# Mutating a nanobody against a KTSC domain protein

The target is a KTSC domain-containing protein from a Caulobacteraceae bacterium.

Target sequence: MTDPKRVLENRASSSYIAEYSAPKIELADLDKLQQLRHLNLNKKIETKLQEIKKEYDELVELNDWNNFVDTFECRVECEVGQTYYLYEDISEDVRQFYPNGRKFLSIVHPDEFRIKYKYHGASKINSFGFFEKYN

Starting nanobody: QVQLQESGGGLVQAGGSLRLSCAASGTTFRLNKWGWYRQAPGKQREWVAGISRLGRTDYADFVKGRFTISRDNAKNTVFLQMNSLKPEDTAVYYCNRGGMRPGEALGPWGKGTQVTVSS

A model of the two together, with the target as the first chain:
């Protein structure tokens, strides 16, 4: 590399390019500046990849949750915005016909049951029709 | 109020095929599980097949391999393709919500559609 490259220093990020002056750059300074640009671009790429990975993981979690909820029997009609509690009945009476128990949705809060069911948490249906975990 | 309209029944010879349809209104079709049931004269209504919200299917043993349940969320319709029909399949067929397993139907019931299989 024999020609110095113009270094653009932009202190305000926007679609509008701020005014700047081009400094004189020695060959050693140009190599250092290219290394810094390369490192900064790599960090920007890494940050973007981590954002994409996070969004992907959230979608995978949402999909896994919906597949799990789909194995539960509906005892009530499913409505957007309604909270449903996930239960599993492994009592001897149920296992006579369902050896692994029965999983079902209910609008009844866990504190209101007299019978102790296995509790898998709560879920609410969003406006797109997906069950989201609800706390 | 939920309204269910079953159709597609009729008279068919043993070994034949029919496709039943159930159009639903007054409910959010795509958020529900759906099932088919049947009732022969003098007998209790029995579960035939179910389809989950995400399309997972299950069948009563007496129809496995012969019947196929499906759904079309855009048309608010659940279907039952019945192949290799036997005289024992003669019944009024009903659809309902919540029908992935025996005993899960939420009511109310429609008029049903008559299927008659001659030997």
């Amino acid at each position: 590399m024999t020609d110095p490259k113009r270094v653009l220093e932009n202190r305000a990020s926007s679609s509008y390019i701020a005014e700047y002056s081009a400094p004189k750059i020695e060959l050693a300074d140009l190599d250092k500046l290219q290394q810094l640009r390369h490192l900064n671009l790599n960090k920007k790429i890494e940050t973007k990849l981590q954002e994409i990975k996070k969004e992907y993981d959230e979608l995978v979690e949402l999909n896994d949750w919906n597949n799990f909820v789909d194995t539960f029997e509906c005892r009530v009609e499913c409505e957007v915005g309604q909270t449903y509690y996930l239960y599993e009945d492994i009592s001897e009476d149920v296992r006579q016909f369902y050896p692994n128990g029965r999983k079902f949705l209910s609008i009844v809060h866990p504190d209101e049951f007299r019978i102790k069911y296995k509790y898998h948490g709560a879920s609410k249906i969003n406006s797109f029709g997906f069950f989201e975990k609800y706390n | 109020q939920v309204q269910l309209q079953e159709s597609g029944g009729g008279l068919v010879q043993a070994g034949g095929s029919l496709r039943l349809s159930c159009a639903a209104s007054g409910t959010t079709f795509r958020l529900n599980k759906w099932g088919w049931y049947r009732q022969a004269p003098g007998k209790q209504r029995e579960w035939v097949a179910g389809i989950s919200r995400l399309g997972r299917t299950d069948y009563a043993d007496f129809v496995k391999g012969r019947f196929t349940i499906s759904r079309d969320n855009a048309k608010n319709t659940v279907f039952l393709q019945m192949n290799s029909l036997k005289p024992e399949d003669t019944a009024v067929y009903y659809c309902n919500r919540g029908g992935m397993r025996p005993g899960e139907a939420l009511g109310p019931w429609g008029k049903g559609t008559q299927v008659t299989v001659s030997s």

The site combines acidic target residues D70, E73 and E77 with exposed backbone and a nonpolar patch around G129 and F131. Below, residues are the nanobody's unless marked as the target's, and each chain is numbered sequentially. All structures and binding effects are computed, with nothing measured experimentally.

## R to P at position 101, L to E at position 106

In CDR3, R101 touches target Y98 and pairs with target E73, while L106 rests against target R75 and V76. What does replacing both do?

Result: The modelled interaction is essentially unchanged, so the starting nanobody remains the working design. Both replacements make little contact, but E104 also leaves the like-charged target E73, possibly compensating.

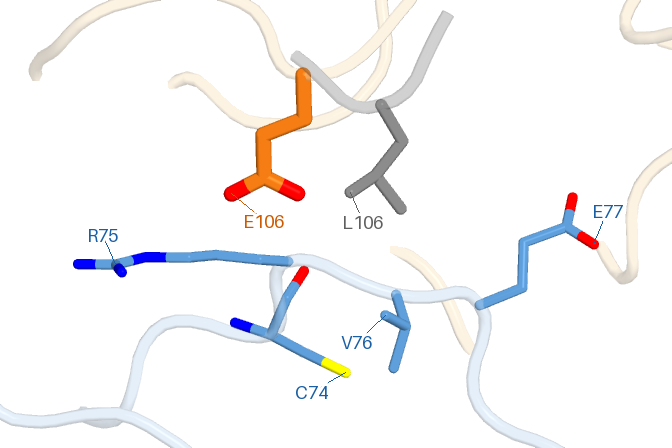
L (gray) to E (orange) at position 106, beside target C74 through E77 (blue). These views use one predicted model apiece and draw its polar contacts as dashes; the text counts only contacts that most of the models share.

## T to N at position 28, K to R at position 33

In CDR1, T28 grazes target E77, and K33 hydrogen-bonds to the target backbone at D70 and F72. Do conservative mutations matter here?

Result: The calculation favors this candidate, which becomes the working design. N28 still makes little contact, while R33 keeps the bond to target F72 and lies against target E73, perhaps complementing its charge.

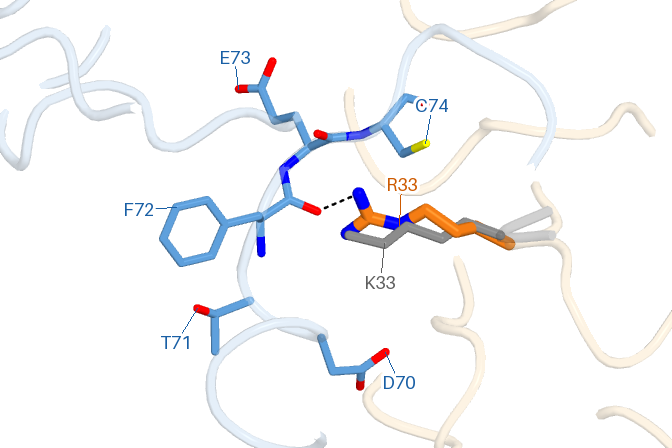
K to R at position 33, with target D70 through C74.

## R to E at position 33, E to M at position 104

R33 and CDR3's E104 both touch target E73. What follows from reversing one charge and removing the other?

Result: The candidate is strongly disfavored and dropped. No reliable binding arrangement emerges, possibly because E33 faces acids and backbone oxygens.

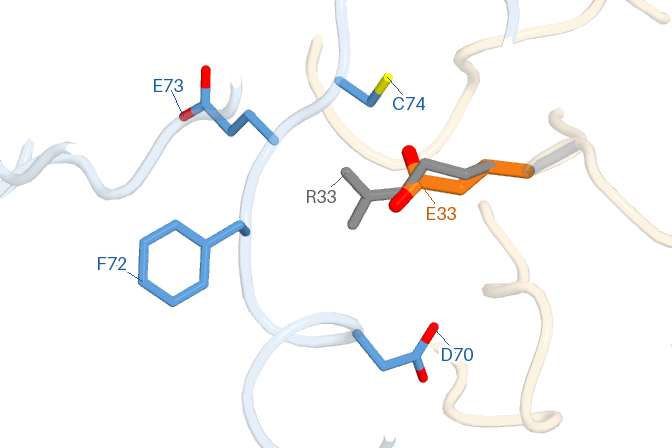
R to E at position 33, overlaid on the earlier pose near target D70 and E73.

## L to F at position 31, N to H at position 32

L31 sits against target C78 and G129, and N32 brushes target E77 and C78. How do rings fare in CDR1?

Result: The modelled interaction gets stronger, and both mutations stay. F31 additionally reaches target V80 and I125, while H32 hydrogen-bonds to target E77. Fuller nonpolar packing may help, though neither mutation is tested alone.

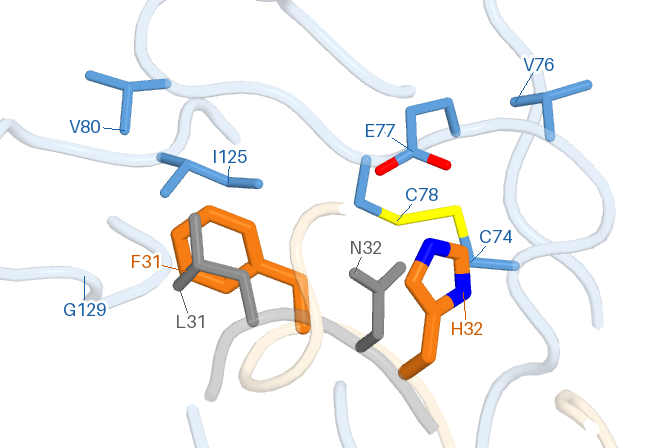
L to F at position 31 and N to H at position 32, with target E77, C78, V80 and I125.

## R to H at position 33, L to D at position 106

R33 now touches target E73 and bonds to the target backbone at D70 and T71. L106 leans on target R75. What does exchanging them do?

Result: This pair is favored and carried forward. H33 hydrogen-bonds to target E73 and the backbone of target D70, while D106 makes only glancing contact. H32 switches its bond to target C78's backbone, so CDR1 may fit better overall.

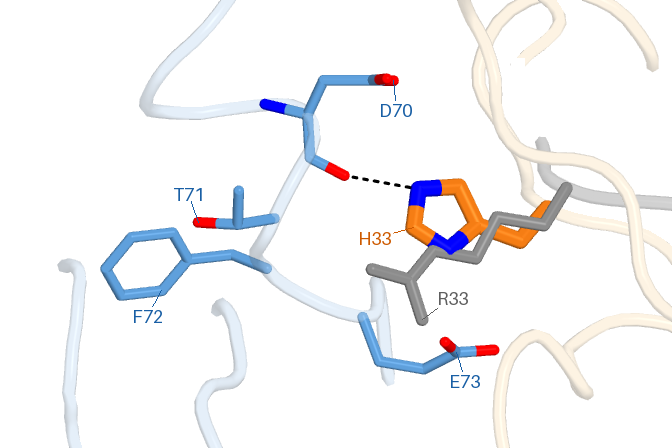
R to H at position 33, with target D70 through E73.

## R to Y at position 30, G to N at position 98

CDR1's R30 skims target F128 and G129, and CDR3's G98 skims target E73. How do these marginal positions respond?

Result: The modelled interaction weakens, and neither mutation stays. Both replacements touch only lightly, while H33 and G99 lose hydrogen bonds to target E73, suggesting disturbed loops.

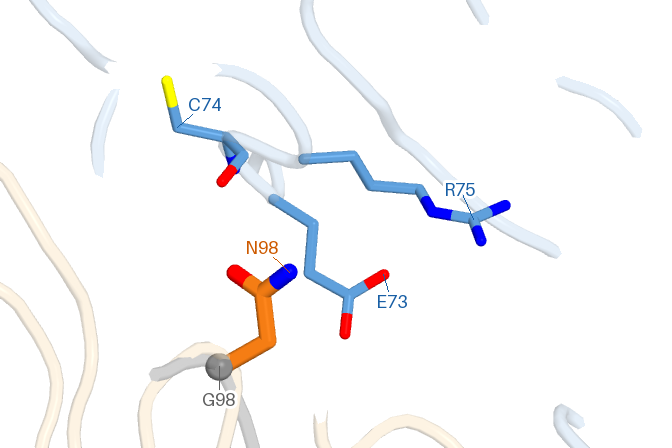
G to N at position 98, with target E73, C74 and R75.

## R to Y at position 30, R to G at position 97

R30 hardly meets the target, whereas CDR3's R97 forms a salt bridge with target E77. What happens without both arginines?

Result: A much weaker modelled interaction rules this candidate out. Y30 grazes target G129, and G97 has no lasting contact. The lost bridge and added flexibility are plausible causes.

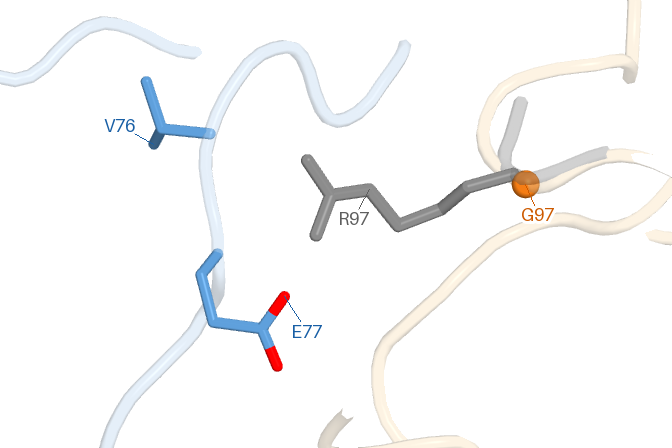
R to G at position 97, with target V76 and E77.

## F to W at position 31, R to I at position 97

F31 nestles against target C78, V80, I125 and G129, while R97 pairs with target E77. Do a larger ring and a nonpolar branch suit them?

Result: The calculation disfavors the pair, which is discarded. W31 trades target V80 for target F131, and I97 loses the salt bridge. Either could account for it.

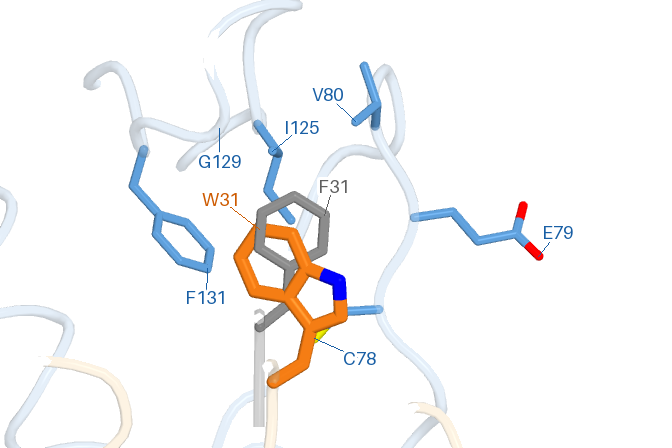
F to W at position 31, with target C78, V80, I125 and F131.

## R to K at position 53, D to E at position 106

CDR2's R53 bonds to the target backbone at V69 and F72 and lies against target F131. D106 skims target C74 through V76. How do charge-preserving swaps fare?

Result: They are heavily disfavored and set aside, with no dependable pose. Lysine may be unable to reproduce arginine's spread of hydrogen bonds.

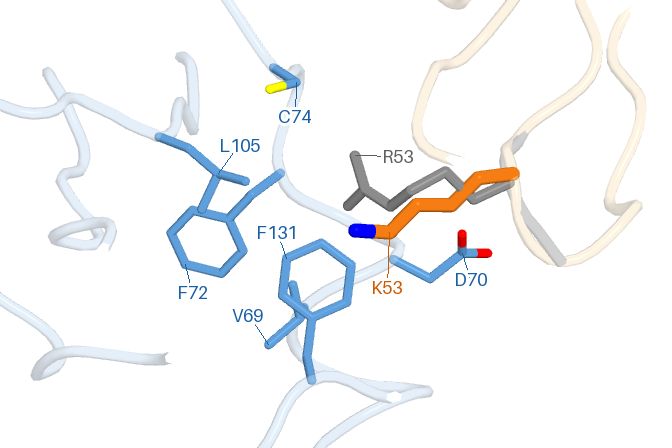
R to K at position 53, overlaid on the earlier pose near target V69, F72 and F131.

## R to M at position 53, E to N at position 104

R53 combines backbone bonding with packing, while E104 sits by target E73 and pairs with target R102. What do neutral replacements do?

Result: The modelled interaction gets far weaker, leaving the working design unchanged. The pose is uncertain, but methionine's inability to donate side-chain hydrogen bonds may matter.

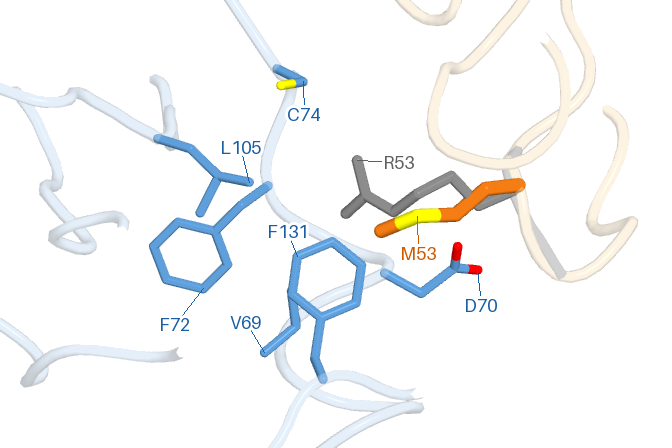
R to M at position 53, overlaid on the earlier pose near target V69, F72 and F131.

## S to G at position 52, G to S at position 103

S52 hydrogen-bonds to target D70, and G103 brushes target Y98. What if serine moves from CDR2 to CDR3?

Result: The exchange is disfavored and not kept. S103 bonds to target Y98, which apparently cannot offset bonds lost to target D70 and, through H33 and G99, target E73.

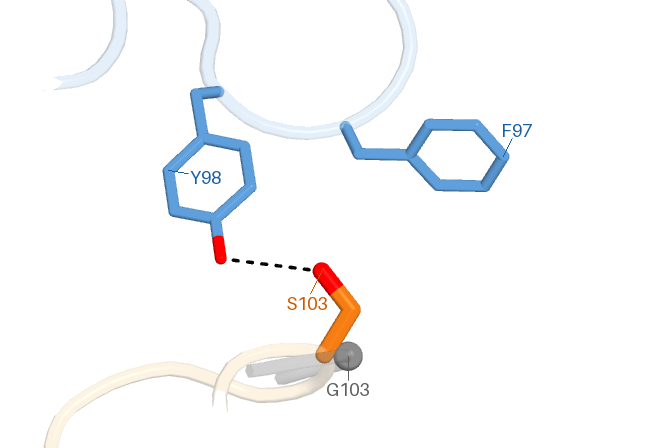
G to S at position 103, with target F97 and Y98.

## T to L at position 27, G to A at position 99

CDR1's T27 hydrogen-bonds to target E77, as CDR3's G99 backbone does to target E73. Do more hydrophobic residues fit?

Result: With a weaker modelled interaction, this candidate is dropped. Both bonds disappear, probably because leucine lacks a hydroxyl and alanine restricts the backbone.

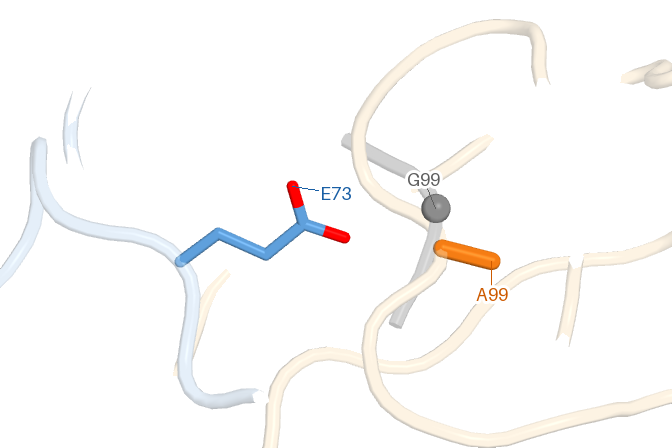
G to A at position 99, with target E73.

## R to K at position 53, G to P at position 99

R53 holds the target backbone at V69 and F72, and G99 bonds to target E73. How does lysine fare alongside a stiffer CDR3?

Result: The calculation strongly disfavors both together, and neither stays. No trustworthy pose explains why, though lysine's fewer donors and proline's missing backbone NH are suspects.

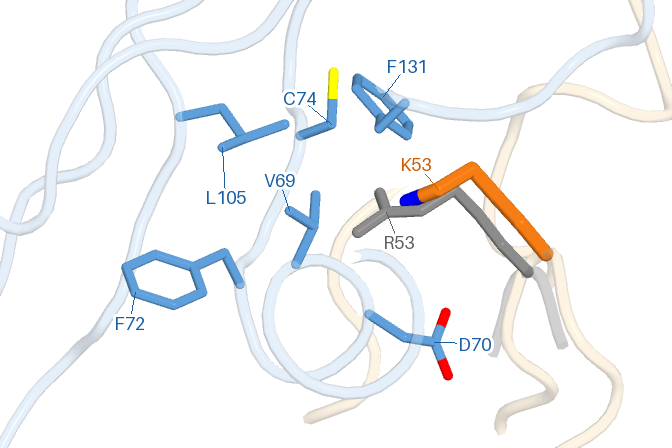
R to K at position 53, with target V69, F72 and F131.

## R to Y at position 30, R to Q at position 97

R30 grazes target F128 and G129, and R97 bridges to target E77. Can neutral hydrogen-bonding residues substitute?

Result: The modelled interaction is weaker, so both arginines remain. Y30 stays marginal and Q97 scarcely reaches target E77, suggesting that charge and length matter at 97.

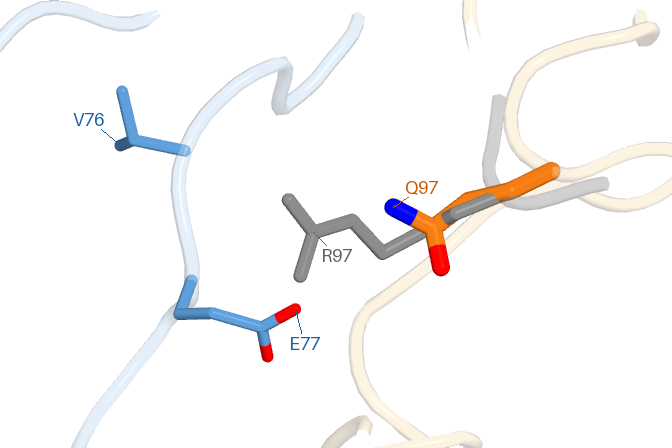
R to Q at position 97, with target V76 and E77.

## L to I at position 54, R to G at position 56

In CDR2, L54 touches target N67 and D70, and R56 forms a salt bridge with the latter. What does reshaping this turn do?

Result: This candidate is disfavored and left behind. I54 keeps the packing but loses its backbone bond, and G56 disengages, likely loosening the hold on target D70.

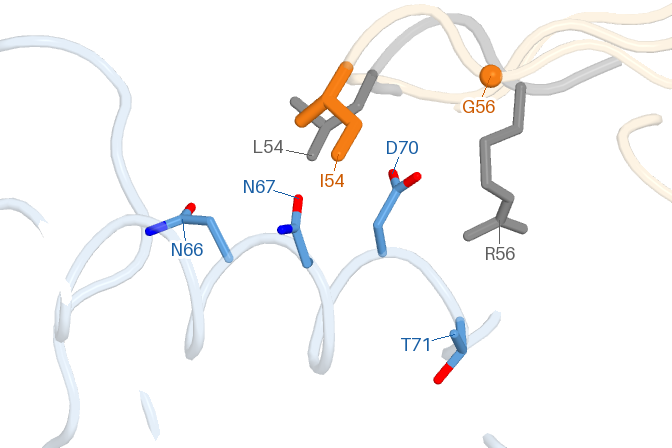
L to I at position 54 and R to G at position 56, with target N67 and D70.

## N to L at position 28, R to H at position 53

N28 now hydrogen-bonds to target E77 and C78, and R53 to target V69, D70 and F72. Can leucine and histidine serve instead?

Result: The modelled interaction weakens sharply, and the candidate is rejected. Its placement is unresolved, but leucine lacks the amide and histidine may be too short.

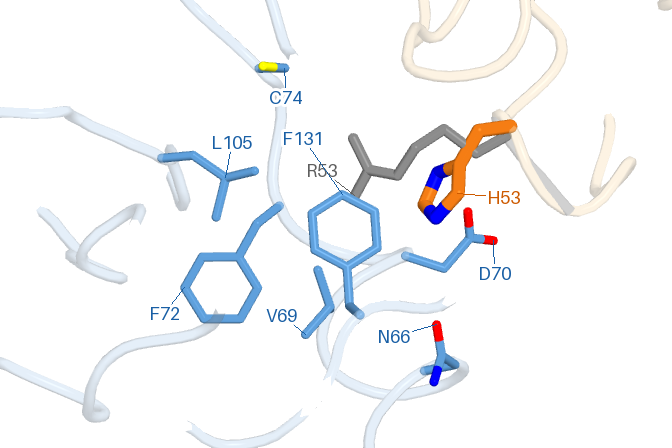
R to H at position 53, overlaid on the earlier pose near target V69, F72 and F131.

## What this target wants

The best design carries N28, F31, H32, H33 and D106. Its modelled interaction is far stronger than the starting nanobody's, with moderate confidence in the interface.

Final sequence: QVQLQESGGGLVQAGGSLRLSCAASGTNFRFHHWGWYRQAPGKQREWVAGISRLGRTDYADFVKGRFTISRDNAKNTVFLQMNSLKPEDTAVYYCNRGGMRPGEADGPWGKGTQVTVSS

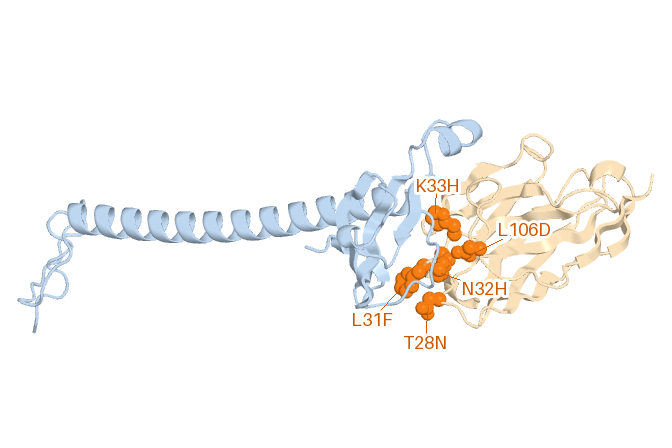
The final complex, with the target pale blue, the nanobody pale orange and mutated side chains as orange spheres.

The predictions favor phenylalanine at 31 against the target's nonpolar patch, flanked by hydrogen-bonding T27, N28, H32 and H33. They also favor partners for each acid: S52, L54's backbone and R56 for target D70, H33 and flexible G99 for target E73, and positively charged R97 for target E77. R53 supplies long-reaching donors for the target backbone.

Because mutations come in pairs, individual roles remain inferences. Still, the calculations argue against an acid at 33, removing the charge at 97 and, above all, replacing R53, even with lysine.